Researcher: The target is a DUF1905 domain-containing protein from Actinomycetes, possibly just one domain of it: MLIKFAAELWVWDARKSETWTFVTLPEDASEEIHELSEGLRRGFGSLRVRATIGTSKWTTSIFPGNGGKAYALPVKRAIRTAQSLDVGDVATVTVELIDI

The starting minibinder is: NELEEELQELFDEVMGLLFYKGNNFYERVEKLIKKDKEFARKFTSFMKDLKRYTDEGDYTEKQLESLQRRFSKLYKIVNQ

The two are predicted to dock like this:
Amino acid sequence: MLIKFAAELWVWDARKSETWTFVTLPEDASEEIHELSEGLRRGFGSLRVRATIGTSKWTTSIFPGNGGKAYALPVKRAIRTAQSLDVGDVATVTVELIDI
Amino acid sequence: NELEEELQELFDEVMGLLFYKGNNFYERVEKLIKKDKEFARKFTSFMKDLKRYTDEGDYTEKQLESLQRRFSKLYKIVNQ
């Protein structure tokens, strides 16, 4: 399954000085992913994906925000630097489920 | 590549626990941070190192193993 979408980079502040940058998958795509992955999700609901932004490709996971209606994809610093992306920018993202 | 995969597995576990509402992990962590300064210091230090390793990629196998053990200890405290 492969999904292409545009999303804004946002920051999740898990603890005071610690911030993590994410994009949120569209709700319809998130619900489809959640249905297709029933029984296959690892541990606490994560799914392994291959992500693409521009020329950058990497393997990571998505996490089921809002009960699976808003999967979150982490965008690590190396990717943000390579693609000249900052928090608040909109990126065109492709996500491919690896483990279905 | 091997170290990167191991770090990804730890990241997935930590973030999955923090995002997953069904186990109340995040809620229990918040309570512990408020009432236990030593836990707060160790958890905050752990999260800083996890972020740095993920963002910078500059860490050794021994550093990653230490990070994994530190999380295991924190996880046990949260679930006691």

Modeller: All structures and outcomes here are computed predictions, untested by experiment.

Researcher: Is the mutant with M15Q, F19K, T54S and D55R a gain or a loss for binding?

Modeller: A large predicted loss, with no reliable pose. In the starting binder, M15 and F19 on helix 1 lie against the target's W12 and F63, with M15 also reaching W20 and F19 reaching F22 and A72. On helix 3, D55 hydrogen-bonds to the backbone of target R77, while T54 hardly engages. Polar groups on an aromatic patch and arginine beside arginine could both hurt.

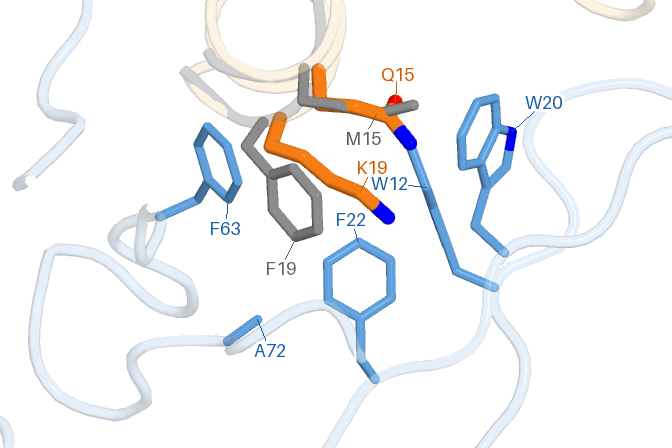
F19K and M15Q, laid onto the earlier pose near target W12, W20, F22 and F63, with old side chains gray, new ones orange and target residues blue. Dashes in these pictures mark polar contacts in a single prediction; some don't hold up in repeat predictions, and the text doesn't count them.

Researcher: How does F11L, E13R, L50Y and D55P fare against the incumbent, the best design so far?

Modeller: Far worse in the prediction, and it cannot be placed with confidence. Binder F11 had rested on target W20, F63 and P74, and binder L50 on W20, while E13 only grazed target F44. Resizing the side chains around W20 may spoil the fit, and proline may distort helix 3.

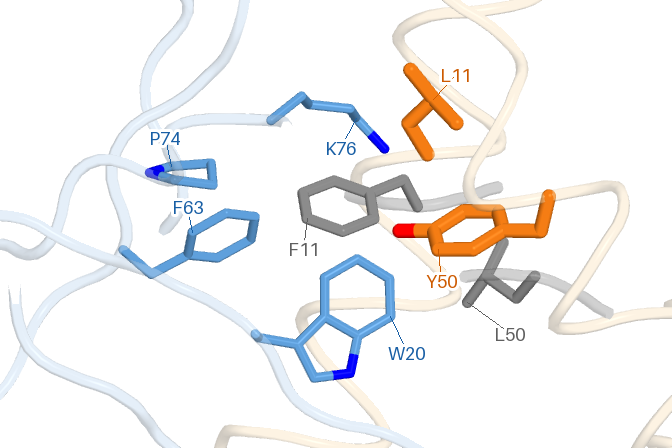
F11L and L50Y near target W20, F63, P74 and K76.

Researcher: Is Y26K an upgrade?

Modeller: No, it's a predicted sideways move, so the incumbent stays. The tyrosine on helix 2 brushed target A14 and R15, whereas lysine leans on W12. Binder K51 also ends up near the positive R77 and R80 of the target, which may offset any benefit.

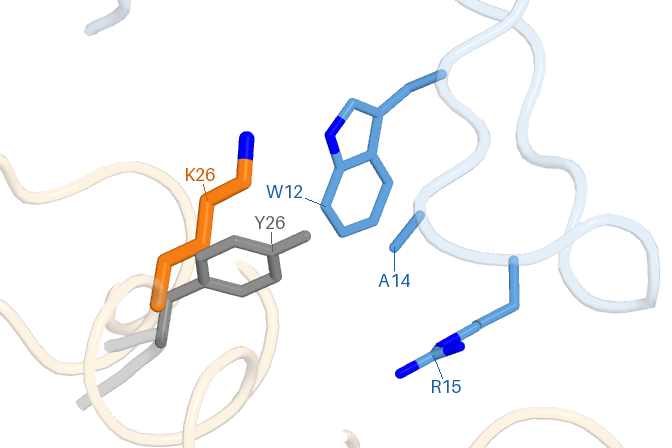
Y26K beside target W12, A14 and R15.

Researcher: Do L18F, F19G, M47F and L50I together gain or lose?

Modeller: They are predicted to lose heavily. Glycine strips away binder F19's aromatic packing, F18 trades target W12 for a backbone hydrogen bond to R15, and binder M15 leaves target W20. F47 adds target W12 and A14, and I50 keeps W20. The hole at 19 is a plausible cause, though it isn't isolated.

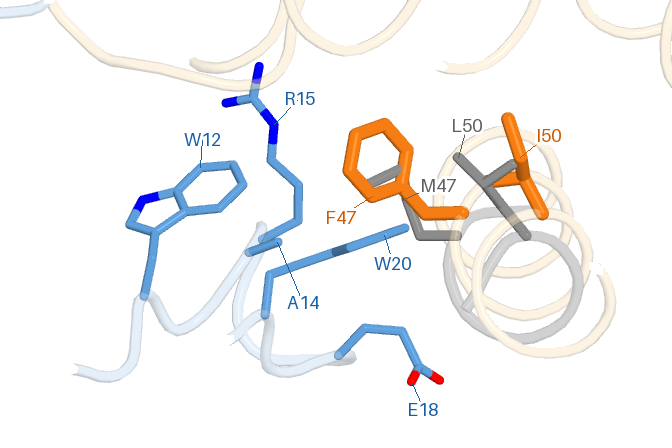
M47F and L50I near target W12, A14 and W20.

Researcher: How does E13D compare?

Modeller: About equally, by prediction. The shorter acid on helix 1 sits more closely against target F44, while binder K48 loses touch with target E18. The swap isn't kept.

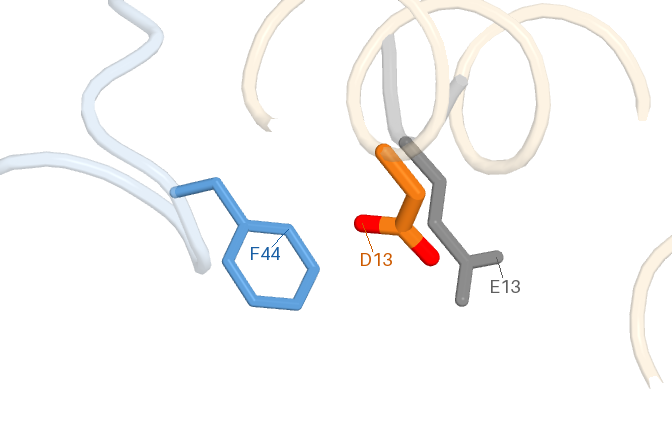
E13D beside target F44.

Researcher: Is F19M an upgrade?

Modeller: Yes, a predicted upgrade, and it becomes the incumbent. Methionine keeps the contacts with target W12, F22 and F63 and gives up A72. A flexible hydrophobic chain may settle among those rings more easily than a rigid phenylalanine.

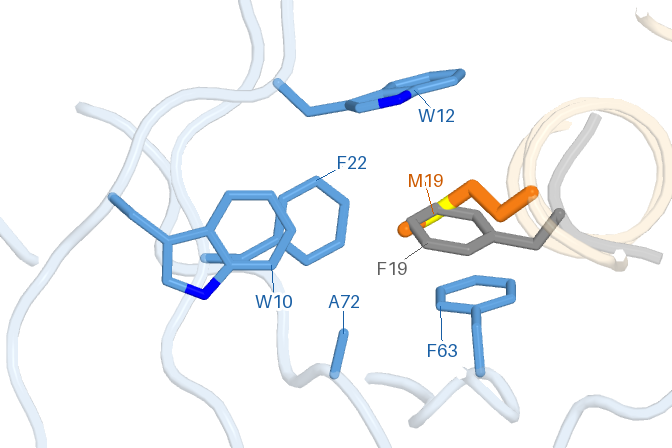
F19M among target W12, F22, F63 and A72.

Researcher: Gain or loss for D12H, Y26L, K51P and T54S?

Modeller: A large computed loss, with no dependable pose. Binder D12 had a salt bridge to target R48 and a hydrogen bond to S61. The incumbent's Y26 contacted target W12 and R15, and its K51 lay on E18 and W20 while hydrogen-bonding to T19's backbone. T54 was marginal. Removing the acid and putting proline in helix 3 are both suspects.

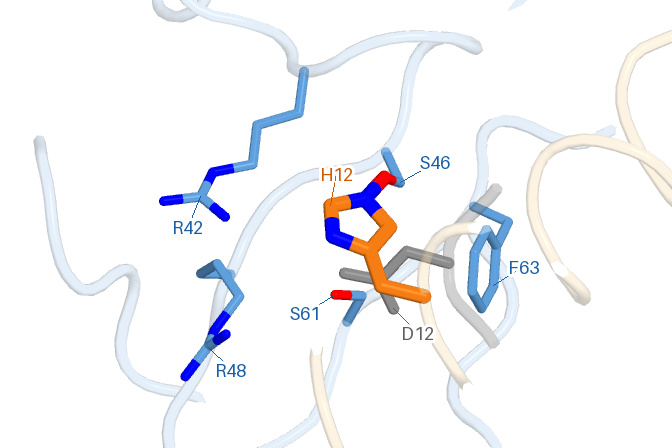
D12H near target R42, R48 and S61.

Researcher: How does I33A fare?

Modeller: About equally in the model, so it isn't adopted. Alanine on helix 2 only skims target R15, where isoleucine packed, and binder E30 stops packing there too. Those contacts seem dispensable.

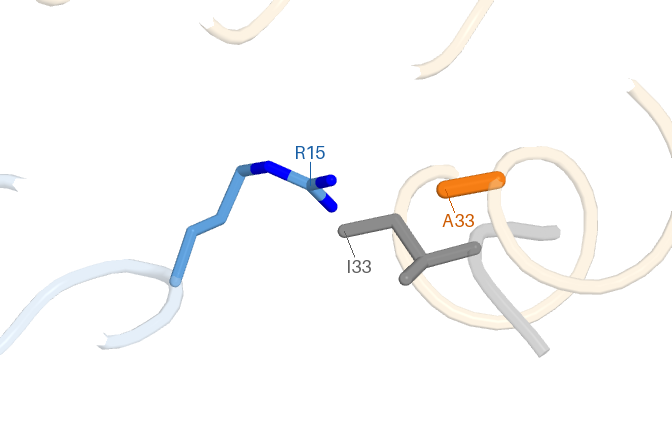
I33A beside target R15.

Researcher: Is E9V an upgrade?

Modeller: No, the prediction is level and the incumbent stands. Either side chain on helix 1 scarcely reaches target R48, so this charge probably contributes little.

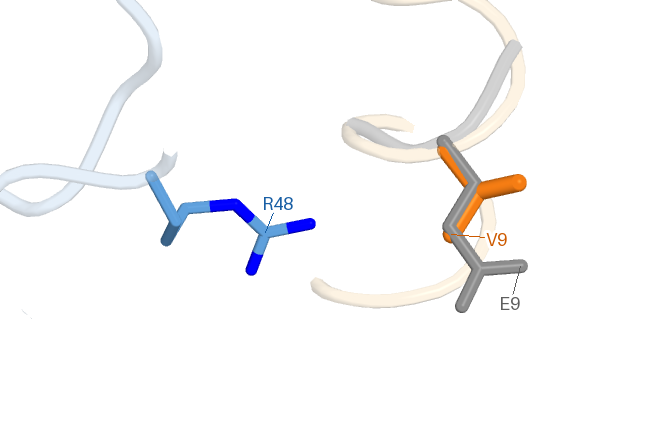
E9V near target R48.

Researcher: Is L18W a gain or a loss?

Modeller: A predicted loss. Tryptophan on helix 1 keeps leucine's contact with target W12 and adds A14. The contacts don't explain the drop, although the larger ring may fit awkwardly.

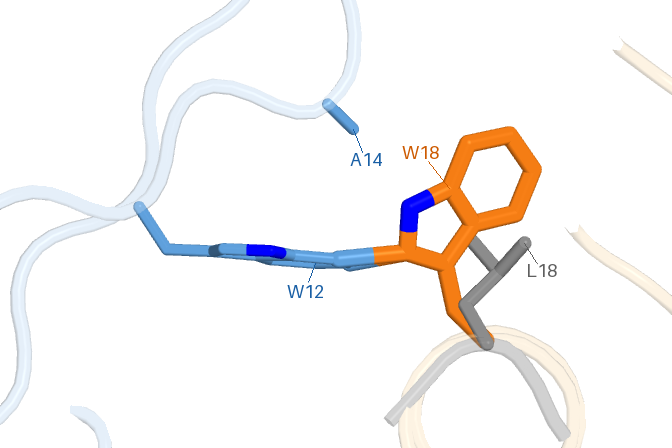
L18W beside target W12 and A14.

Researcher: How does Q8A compare with the incumbent?

Modeller: It is predicted to fare worse. Glutamine on helix 1 lies against target R48 and T60, while alanine loses T60 and hardly reaches R48. The longer side chain apparently supplies useful packing on these strands.

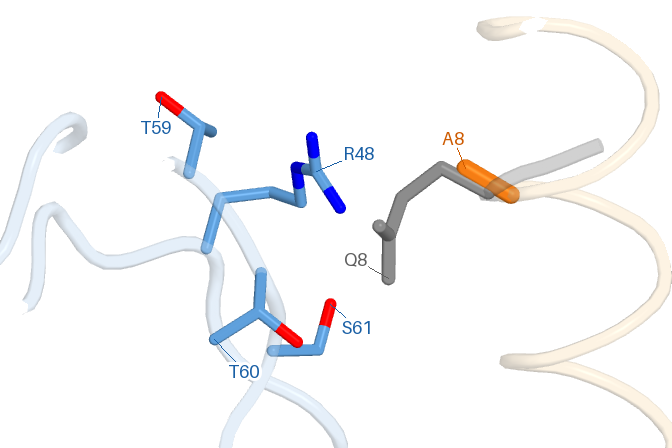
Q8A near target R48 and T60.

Researcher: Is the mutant with E9Q, D12N, L50G and E56K an upgrade?

Modeller: No, it's a steep predicted downgrade, and its placement is uncertain. The swaps remove the acids that paired binder D12 with target R48 and binder E56 with target R77, along with the leucine covering target W20. Given E9V, E9Q is the least likely culprit, but the others can't be separated.

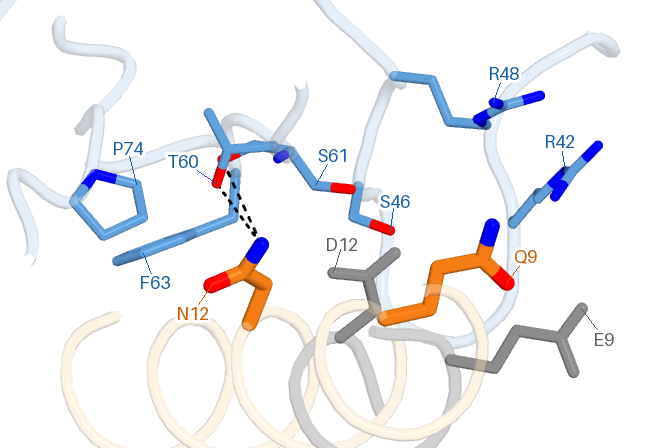
D12N and E9Q near target R48, T60 and S61.

Researcher: Do Y26K, I33A, K48R and E56D add up to a gain or a loss?

Modeller: A predicted gain, and they are all carried forward. Binder K26 gives up tyrosine's contacts with target R15, but packs on W12 and A14 and hydrogen-bonds to A14's backbone. A33 still touches target R15, and the binder's new R48 forms a salt bridge with target E18. D56 loses the bridge to target R77, and R15 exchanges its bridge with binder E30 for a hydrogen bond with binder T44. Y26K and I33A were each neutral alone, so the benefit may come from the other swaps or from the combination.

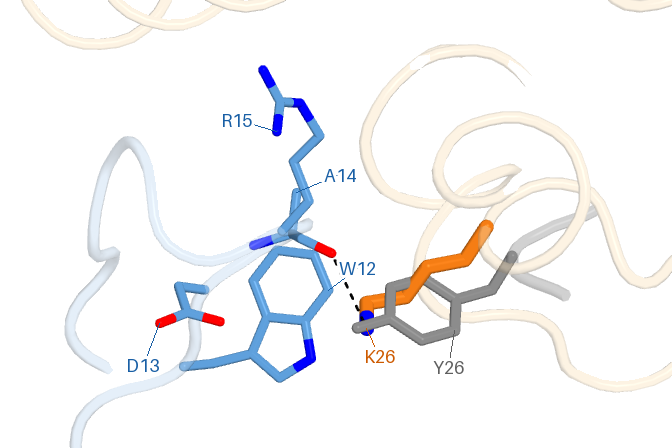
Y26K beside target W12, D13, A14 and R15.

Researcher: How does the mutant with E30N, T44D and T54I fare?

Modeller: Better, the model predicts, making it the new incumbent. On helix 3, D44 turns threonine's hydrogen bond with target R15 into a salt bridge and also bonds to S17. Positions 30 and 54 had been marginal, but N30 hydrogen-bonds to the backbone of target A14, and I54 rests on target W20 and K76. Binder K26 shifts its bond to target D13's backbone, and binder K51 pairs with target E18, away from R80. Each swap looks complementary, but none can be credited alone.

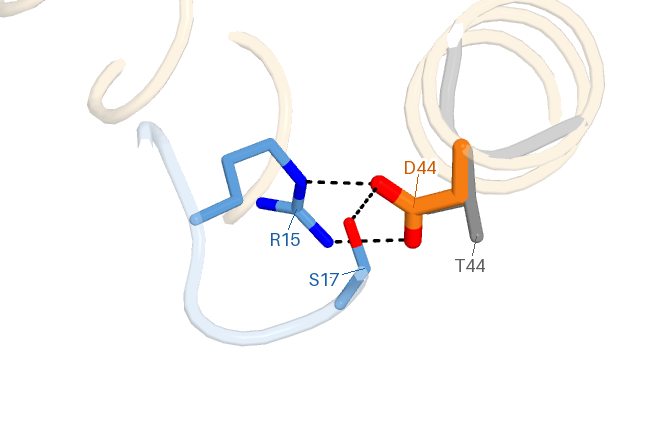
T44D beside target R15 and S17.

Researcher: Is D12W, L18M, K26L and F43L an upgrade?

Modeller: No, a large predicted downgrade. Tryptophan touches target R42, R48 and S61 but lacks aspartate's salt bridge and hydrogen bond. Binder E5 and Q8 also lose target R48, and Q8 loses T60. M18 drops target A14, L26 drops W12 and the bond to D13, and L43 stays on R15, which gains a bond from binder N30. Disrupting the polar cluster around target R48 is a likely contributor.

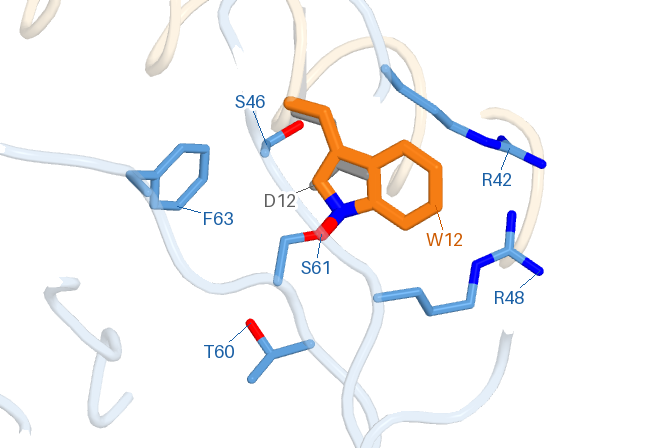
D12W near target R42, R48 and S61.

Researcher: Is M47A a gain or a loss?

Modeller: Neither, by prediction, so methionine stays. Alanine on helix 3 touches target E18 instead of W20, and binder K51 loses its salt bridge to E18. Other binder residues may cover W20 well enough.

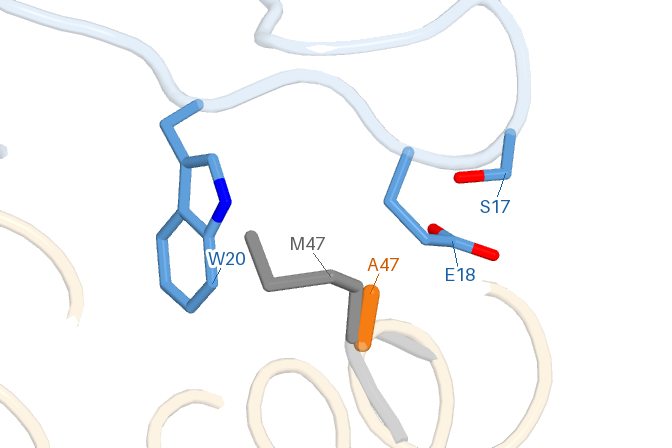
M47A near target S17, E18 and W20.

Researcher: Which design comes out best overall?

Modeller: The one carrying F19M, Y26K, E30N, I33A, T44D, K48R, T54I and E56D. It is predicted to be far better than the start, with a confidently modelled interface: NELEEELQELFDEVMGLLMYKGNNFKERVNKLAKKDKEFARKFDSFMRDLKRYIDDGDYTEKQLESLQRRFSKLYKIVNQ

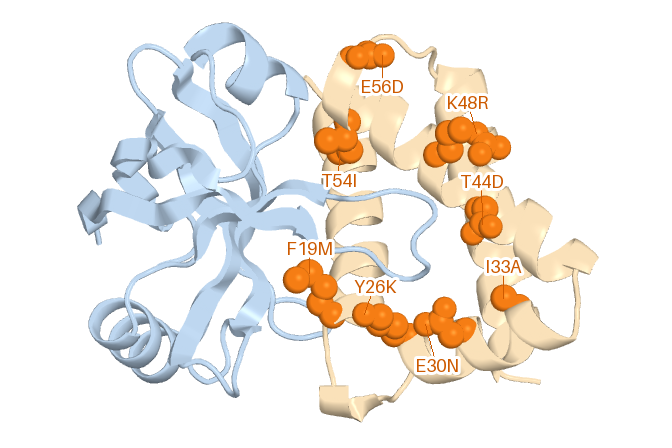
The final complex, with the target pale blue, the binder pale orange and side chains that differ from the start as orange spheres.

Researcher: What does this target want from a binder?

Modeller: The predictions favor hydrophobic cover for the target's W12, W20, F22 and F63, supplied by binder F11, M15, L18, M19, L50 and I54. More bulk isn't necessarily better, since methionine beats phenylalanine at 19 and leucine beats tryptophan at 18.

Around that core, they favor acids facing the target's arginines: binder E5 and D12 at R48, D44 at R15, and D55 and D56 at R77, where D56 makes a salt bridge in the final model. Binder Q8 is better than alanine against target R48 and T60. Binder K26, N30 and K51 hydrogen-bond to the backbone of the target loop from D13 to T19, though that support comes from combined swaps. Binder positions 9, 13, 33 and 47 tolerate the single swaps tried.

The predictions disfavor polar residues or glycine in the core, proline in helix 3, and losing the acid at binder position 12, although each of these appears only alongside other swaps.